# Shaping a minibinder against a glyoxalase-family protein

The target, a glyoxalase/bleomycin resistance/extradiol dioxygenase family protein from Acidobacteriota: MAITPYLYYEDVAAALKFLAKAFGFEKYGPQMRGPDRKIVHAAMQFGKDVIMMGRPPEYRNPKRLGQATQSLYINVPDVDKHFARSKKAGATVLEEPSDTEYGHRRYGVADPEGHQWYFAHEIRRSKAEGNTSAKSQAKRNMSIKKAGKKAGVSNRGKGTAS

The starting binder, 83 residues long: NASDAFLEYFNKNAKFDDITFDPNDPEKFAKQAKKEIKKAFKKFIKINIEDLDDEELKEIREMYEEFLRQVEIFVATQRLAQR

Modelled complex:
């Protein structure tokens, strides 16, 4: 990936523990300490992707500001399993798991400092190719039938425009 | 895989608790942190060299270089924050 997110936290040590427990992220590289001996830089890995985190002086997190200005969207193998883990770890639920119109199942949470995280996977069917093809064909046939019936007469061009 | 093994080794064996950033001497911090990273890298290679092929060694070296880069990014970021 050409992008490495660098998140800011007021308490990097607590963030490390939460992200590992809730999301399954792993420590990645040096955890560096400032003059107060608190961690002020760390990184974590998830799959082949890396995030970094730090504590700038006098930083105020999104929870204290009342607004986050970005979120991360992360692919995981099993959204429902990952959600259960995150909820048990104390994540604030922003969006319960659901199927989207663009073919993903996803959920969204805030971490304890108010950063927003979305996790998703592609919606998969048993015997994926065959079942998906059959379902798509049945849906198309339904649309054609509905369009023809709605027109009452030959309004076929409209019904197939999508 | 070999880079996962190095990461696990690094996380267990590299010691950063006694290396703290001093805004009055960021170069001393950088040298200390890089020395600790290099020590962990060299020790892991020494222990495992007979079991590593060239591609595995390349992957581990790339991870090692990423860890060194984290030190540089941190120091640069801290210098800007102190201005």
């Amino acid at each position: 990936m050409a992008i490495t997110p660098y998140l800011y936290y007021e308490d990097v040590a607590a963030a490390l523990k939460f992200l590992a427990k809730a999301f399954g992220f792993e420590k990645y590289g040096p955890q560096m300490r400032g003059p107060d001996r608190k961690i002020v830089h760390a990184a974590m890995q998830f799959g082949k992707d890396v995030i970094m985190m730090g504590r700038p002086p006098e930083y105020r997190n999104p929870k204290r500001l009342g607004q986050a200005t970005q979120s991360l969207y992360i692919n995981v193998p099993d959204v429902d399993k990952h959600f259960a883990r995150s909820k048990k770890a104390g994540a604030t639920v922003l969006e319960e798991p659901s199927d989207t119109e663009y073919g993903h199942r996803r959920y969204g949470v805030a971490d304890p400092e108010g950063h927003q995280w979305y996790f998703a996977h592609e919606i998969r069917r048993s015997k994926a190719e065959g079942n998906t093809s059959a379902k798509s064909q049945a849906k198309r046939n339904m649309s054609i039938k509905k369009a023809g019936k709605k027109a009452g007469v030959s309004n076929r061009g409209k019904g197939t425009a999508s | 895989n070999a880079s996962d093994a190095f990461l696990e080794y690094f996380n267990k064996n590299a010691k950063f608790d006694d290396i703290t950033f001093d805004p009055n001497d960021p170069e001393k911090f950088a040298k200390q942190a890089k020395k600790e990273i290099k020590k962990a890298f060299k020790k892991f290679i020494k222990i495992n060299i007979e079991d590593l092929d060239d591609e595995e060694l390349k992957e581990i070296r790339e991870m090692y270089e990423e860890f060194l880069r984290q030190v540089e990014i941190f120091v640069a970021t801290q210098r800007l924050a102190q201005r």

The site centres on a target loop running from Glu26 to Arg37, beside strands bearing His41 and Met52. The binder meets it with three helices and the loop after helix 1. All structures and binding effects here are computed, not measured.

Each candidate makes a few swaps in the working design, the best so far, and they carry forward only after a predicted gain.

## Around the target's Tyr28 and Pro30

What does p.Glu66Gly/p.Phe67Tyr do to the starting design? Computed binding goes down. Gly66 gives up a hydrogen bond to target Tyr28, while Tyr67 still covers target Tyr28, Gly29 and Pro30 and adds a bond to the Gly29 backbone. Glycine may loosen helix 3, or the hydroxyl may fit awkwardly; the pair cannot tell us which.

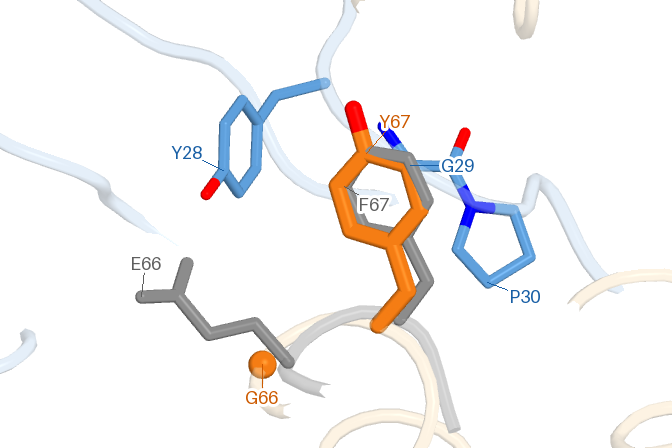
The swaps p.Glu66Gly/p.Phe67Tyr, old side chains gray and new orange, beside target Tyr28, Gly29 and Pro30 in blue. Throughout, dashed lines are the polar contacts of just the one model drawn; some don't hold up in repeat predictions, and the text doesn't count them.

How about p.Leu7Arg/p.Phe16Tyr? It is predicted to be neutral. Arg7 keeps leucine's contact with target Tyr28 and also reaches Glu26 and Gln45, while Tyr16 rests on target Pro30 as phenylalanine does. Touching more residues need not help.

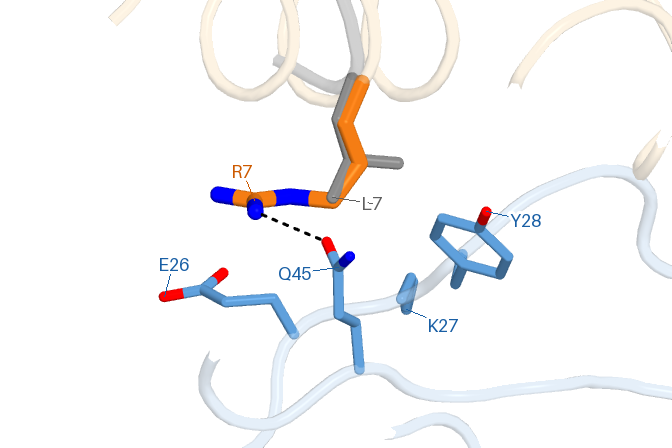
Overlaid poses show p.Leu7Arg near target Glu26, Tyr28 and Gln45.

What follows from p.Asn11Glu/p.Asp18Leu/p.Gln70Asn? A large predicted loss. Gln70 hydrogen-bonds to the target's His41 and Tyr28 backbone, whereas Asn70, one carbon shorter, only grazes the surface, probably for lack of reach. Glu11 also loses a bond to the target's Lys27 backbone, and Leu18 a faint contact with target Arg37, so the cost may be shared.

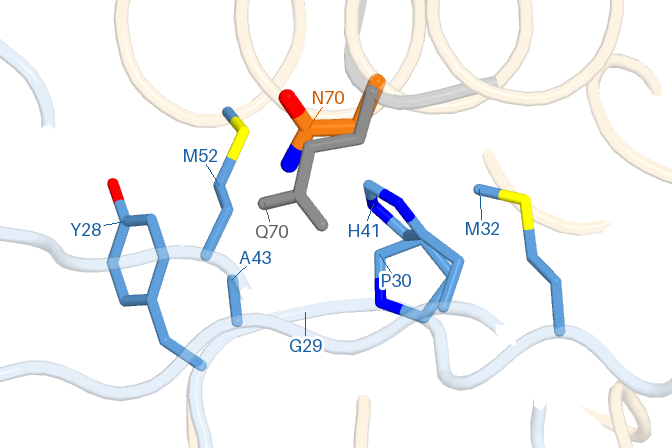
A view of p.Gln70Asn among target Tyr28, Pro30, His41 and Met52.

Where does p.Leu7Phe/p.Ile37Met take us? To a far poorer predicted binder. Leu7 and Ile37 originally lie against target Tyr28 and Pro30, respectively. This candidate cannot be placed reliably on the target, so contacts offer no explanation.

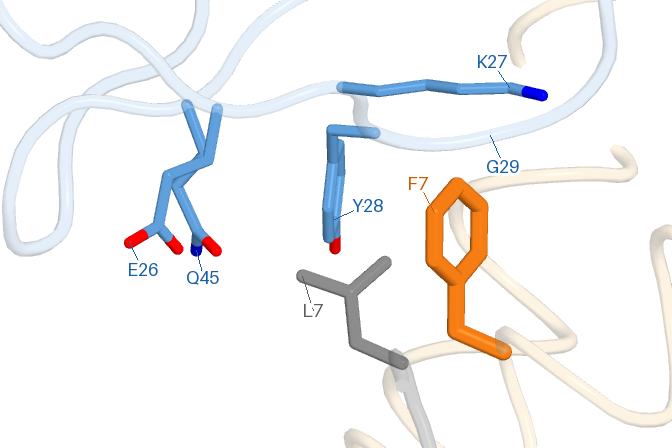
The swap p.Leu7Phe with target Lys27, Tyr28 and Gly29.

## Along the target loop, from Lys27 to Arg33

What would you expect of p.Phe21Tyr/p.Glu66Ser/p.Phe74Gly? Computed binding hardly moves. Gly74 surrenders most of the ring's packing against target Met32, Val40 and His41. In the shifted pose, however, binder Tyr21 and Gln78 pick up Met32 and Val40, perhaps compensating, and Ser66 still bonds to target Tyr28.

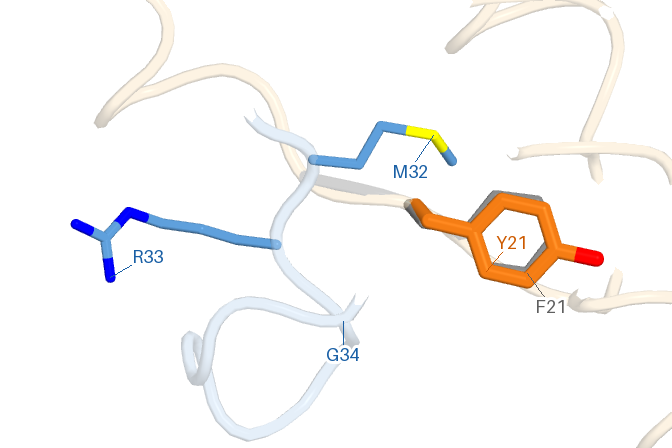
Overlaid poses show p.Phe21Tyr beside target Met32, Arg33 and Gly34.

And p.Phe10Trp/p.Val71Ile/p.Phe74Leu? This set is predicted to be deleterious. All three positions keep their partners, and Trp10 adds a bond to the target's Gly29 backbone. The cost may lie elsewhere: the binder shifts, breaking Asn11's bond to target Lys27 and Asp17's salt bridge with target Arg33.

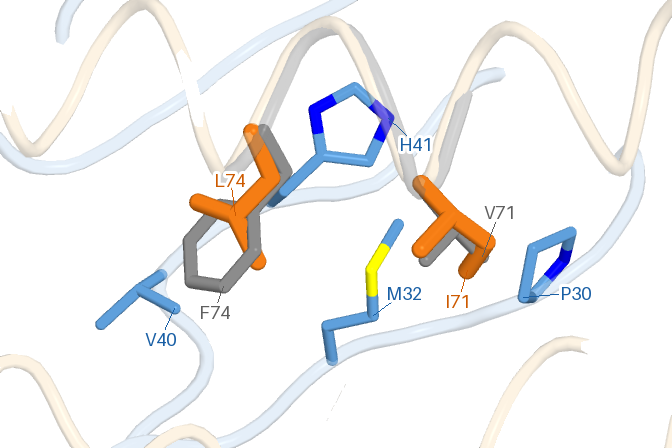
The swaps p.Val71Ile/p.Phe74Leu near target Met32, Val40 and His41.

How does p.Leu7His/p.Glu66Lys/p.Phe74Met fare? Predicted binding stays about level. His7 adds hydrogen bonds to the target's Gln45 and Lys27 backbone, and flexible Met74 keeps target Met32 and His41 covered. Possibly offsetting this, Lys66 no longer bonds to target Tyr28, nor Gln70 to His41.

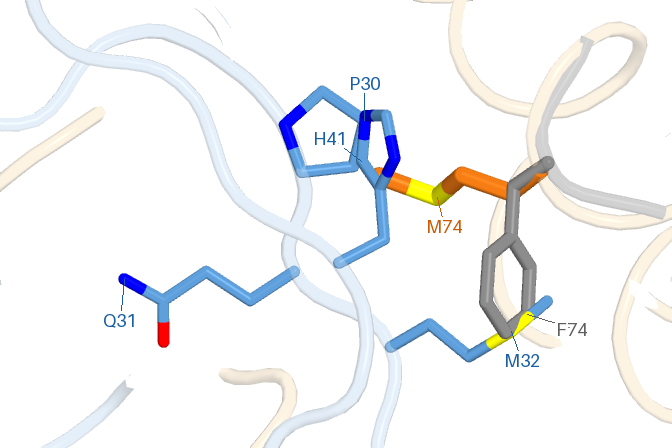
Overlaid poses show p.Phe74Met against target Pro30, Gln31, Met32 and His41.

What happens with p.Leu7Asn/p.Phe21Tyr? Computed binding goes up, and both swaps enter the working design. Asn7 still touches target Tyr28 but also hydrogen-bonds to the backbone on either side, at Lys27 and Gly29. Tyr21 retains the main-chain bond to target Arg33. A compact amide plausibly suits this exposed backbone, though neither swap is tested alone.

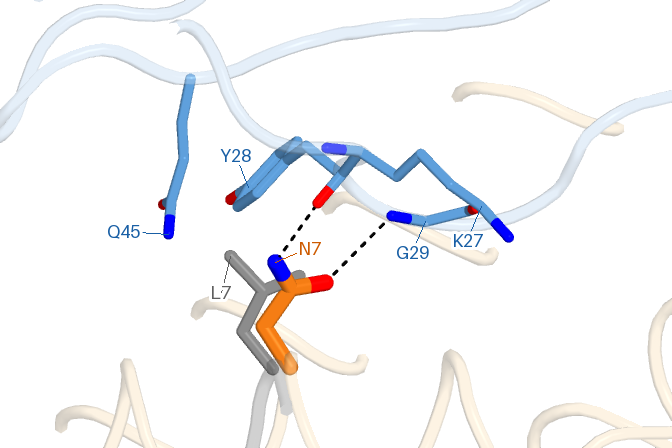
Overlaid poses show p.Leu7Asn beside target Lys27, Tyr28 and Gly29.

What comes of p.Tyr21Gln/p.Phe29Asp? The predicted effect is neutral. Gln21 loses the main-chain bond to target Arg33, and Asp29 merely brushes target Met32, where the ring makes firm contact. Asn7 also drops its bond to target Gly29. New packing, including binder Ala33 against Met32, may make up the difference.

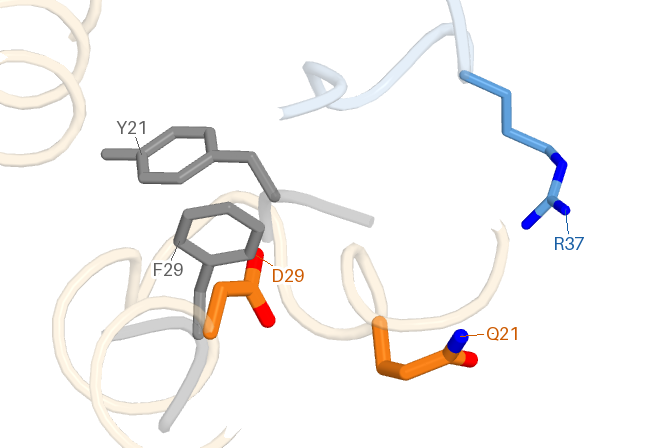
Overlaid poses show p.Tyr21Gln/p.Phe29Asp with target Arg37.

Which way does p.Tyr21Glu/p.Gln70Met go? It is predicted to diminish binding. Glu21 preserves the main-chain bond to target Arg33. Met70 still lies against target Pro30 and Met52 but loses glutamine's bond to His41. An amide may suit this partly polar spot better, although an earlier candidate sheds that bond without a net cost.

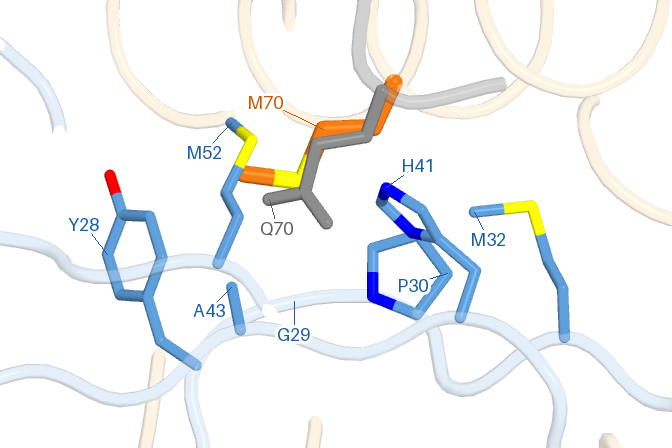
A view of p.Gln70Met among target Tyr28, Pro30, His41 and Met52.

## The face of helix 3

What do you make of p.Val75Ile/p.Ala81Phe? It gives a better predicted binder, which becomes the working design. Ala81 reaches only target Pro57, while Phe81 spans Pro56 and Pro57. Aromatic rings stack well on proline, making this the likelier contributor, since neither side chain at binder position 75 holds a lasting target contact.

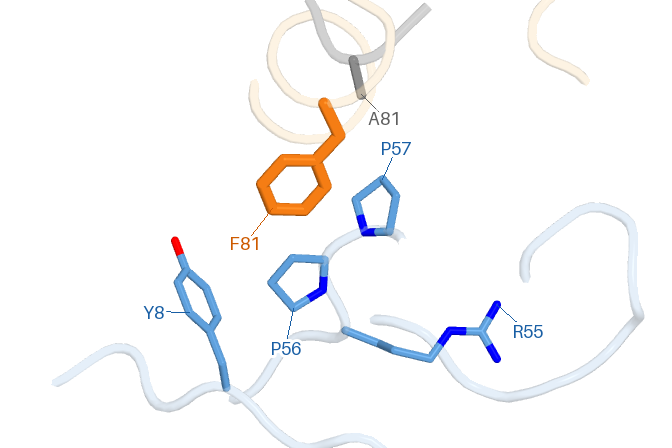
The swap p.Ala81Phe near target Tyr8, Pro56 and Pro57.

What if the swaps are p.Phe67Ser/p.Phe74Leu? Computed binding falls steeply. Phe67 lies across target Tyr28, Gly29 and Pro30, a surface that small, polar Ser67 scarcely reaches. Leu74 keeps target Met32 and His41 but loses Val40. Because position 74 accepts even glycine in another combination, the missing ring at 67 is the stronger suspect.

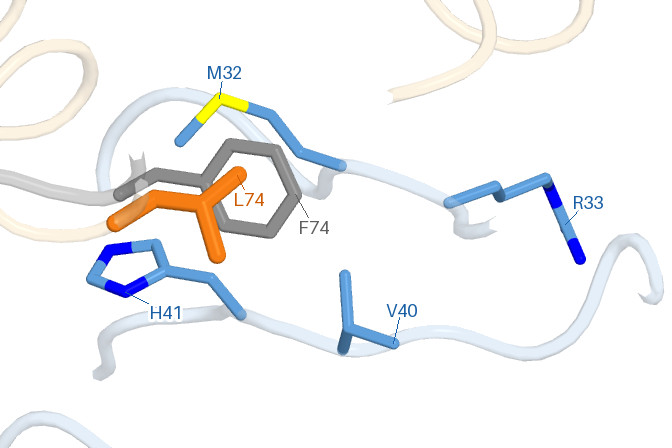
The swap p.Phe74Leu beside target Met32, Val40 and His41.

## The rim of the site

How does the interface respond to p.Asp4Arg/p.Asn11Gln/p.Thr77Met? With a predicted gain, so all three are kept. Arg4 turns a nearly idle position into a salt bridge with target Glu26. The longer Gln11 trades a bond to the target's Lys27 backbone for bonds to its Gly29 backbone and Gln31. Met77 settles against target Tyr6 and Tyr8, where threonine only skims Tyr6. Any of these could contribute.

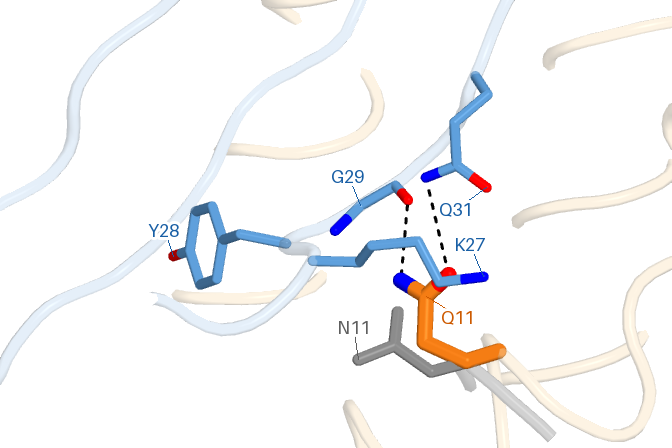
A view of p.Asn11Gln with target Lys27, Gly29 and Gln31.

What about p.Asn7Lys/p.Phe16Trp? This is a poorer predicted binder. Lys7 gains a salt bridge to target Glu26 and a bond to Gln45, but forfeits both of asparagine's backbone bonds. Trp16 keeps target Pro30 and loses Met32. An exposed charge pair may be weak compensation for those close contacts.

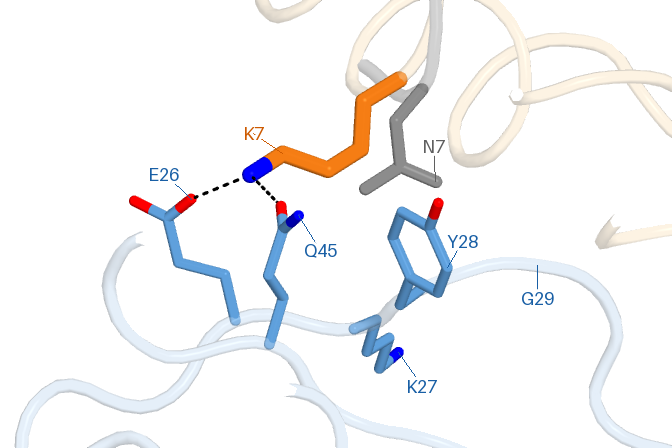
The swap p.Asn7Lys near target Glu26, Tyr28 and Gln45.

Where does p.Asp17Leu/p.Tyr21Glu/p.Glu66Lys lead? To a predicted loss. Leu17 exchanges aspartate's salt bridge with target Arg33 for packing against Gln31 and Ile39. Glu21 holds its main-chain bond, while Lys66 loses the bond to target Tyr28. That salt bridge also vanishes in an earlier predicted loss, suggesting that the acid matters.

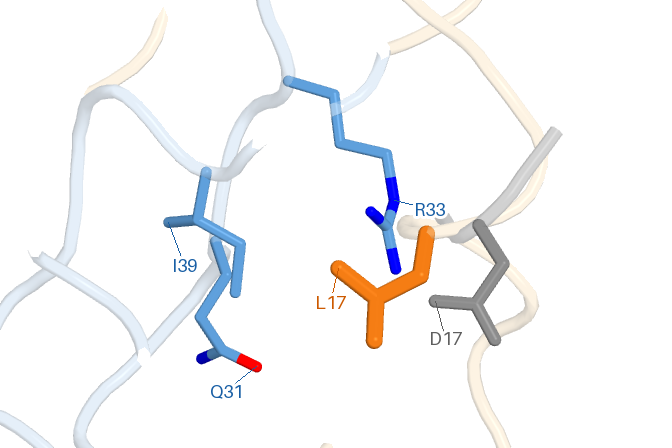
The swap p.Asp17Leu beside target Gln31, Arg33 and Ile39.

What is the effect of p.Ile73Met/p.Gln78Trp/p.Phe81Trp? Computed binding is essentially unchanged. Met73 adds target Tyr6, Trp78 engages target Pro35 and Val40, and Trp81 spreads further around the target's Pro56 and Pro57. Yet Met77 loses both target tyrosines and Gln70 its bond to target Tyr28, so the added bulk may simply redistribute contact.

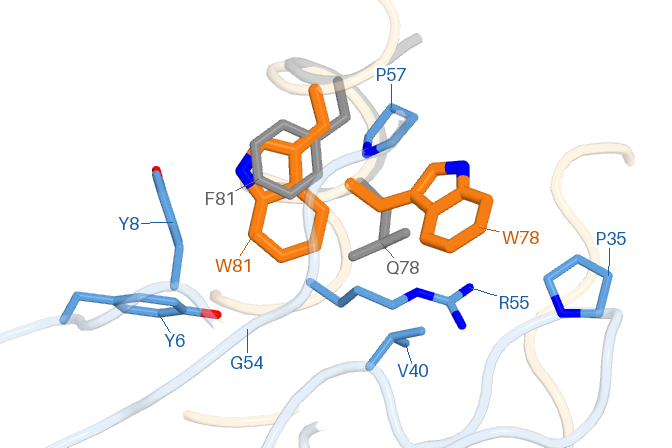
The swaps p.Gln78Trp/p.Phe81Trp among target Tyr6, Tyr8, Pro35, Val40 and Pro57.

## The whole interface

The best design carries p.Asp4Arg/p.Leu7Asn/p.Asn11Gln/p.Phe21Tyr/p.Val75Ile/p.Thr77Met/p.Ala81Phe. It is a far better predicted binder than the start, with a confidently modelled interface.

Its sequence: NASRAFNEYFQKNAKFDDITYDPNDPEKFAKQAKKEIKKAFKKFIKINIEDLDDEELKEIREMYEEFLRQVEIFIAMQRLFQR

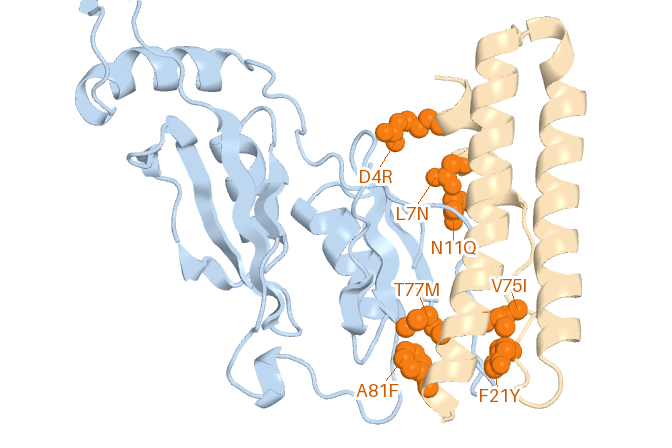
The final complex, with the target pale blue, the binder pale orange and side chains changed from the start as orange spheres.

So what does this target want? At the centre, the predictions favor binder Phe67 over the target's Tyr28 to Pro30, with amides of suitable length at binder positions 7, 11 and 70 bonding to that loop's backbone. At the rim they favor complementary charges, Arg4 facing target Glu26 and Asp17 facing target Arg33. They also favor hydrophobic cover, with Met77 on target Tyr6 and Tyr8, and Phe81 on target Pro56 and Pro57.

Binder positions 21 and 74 look more forgiving. Since the swaps always come in groups, each preference is an inference, but the predictions argue against a small polar residue at 67, shortening or removing the amide at 70, giving up the acid at 17, or adding bulk merely to touch more of the target.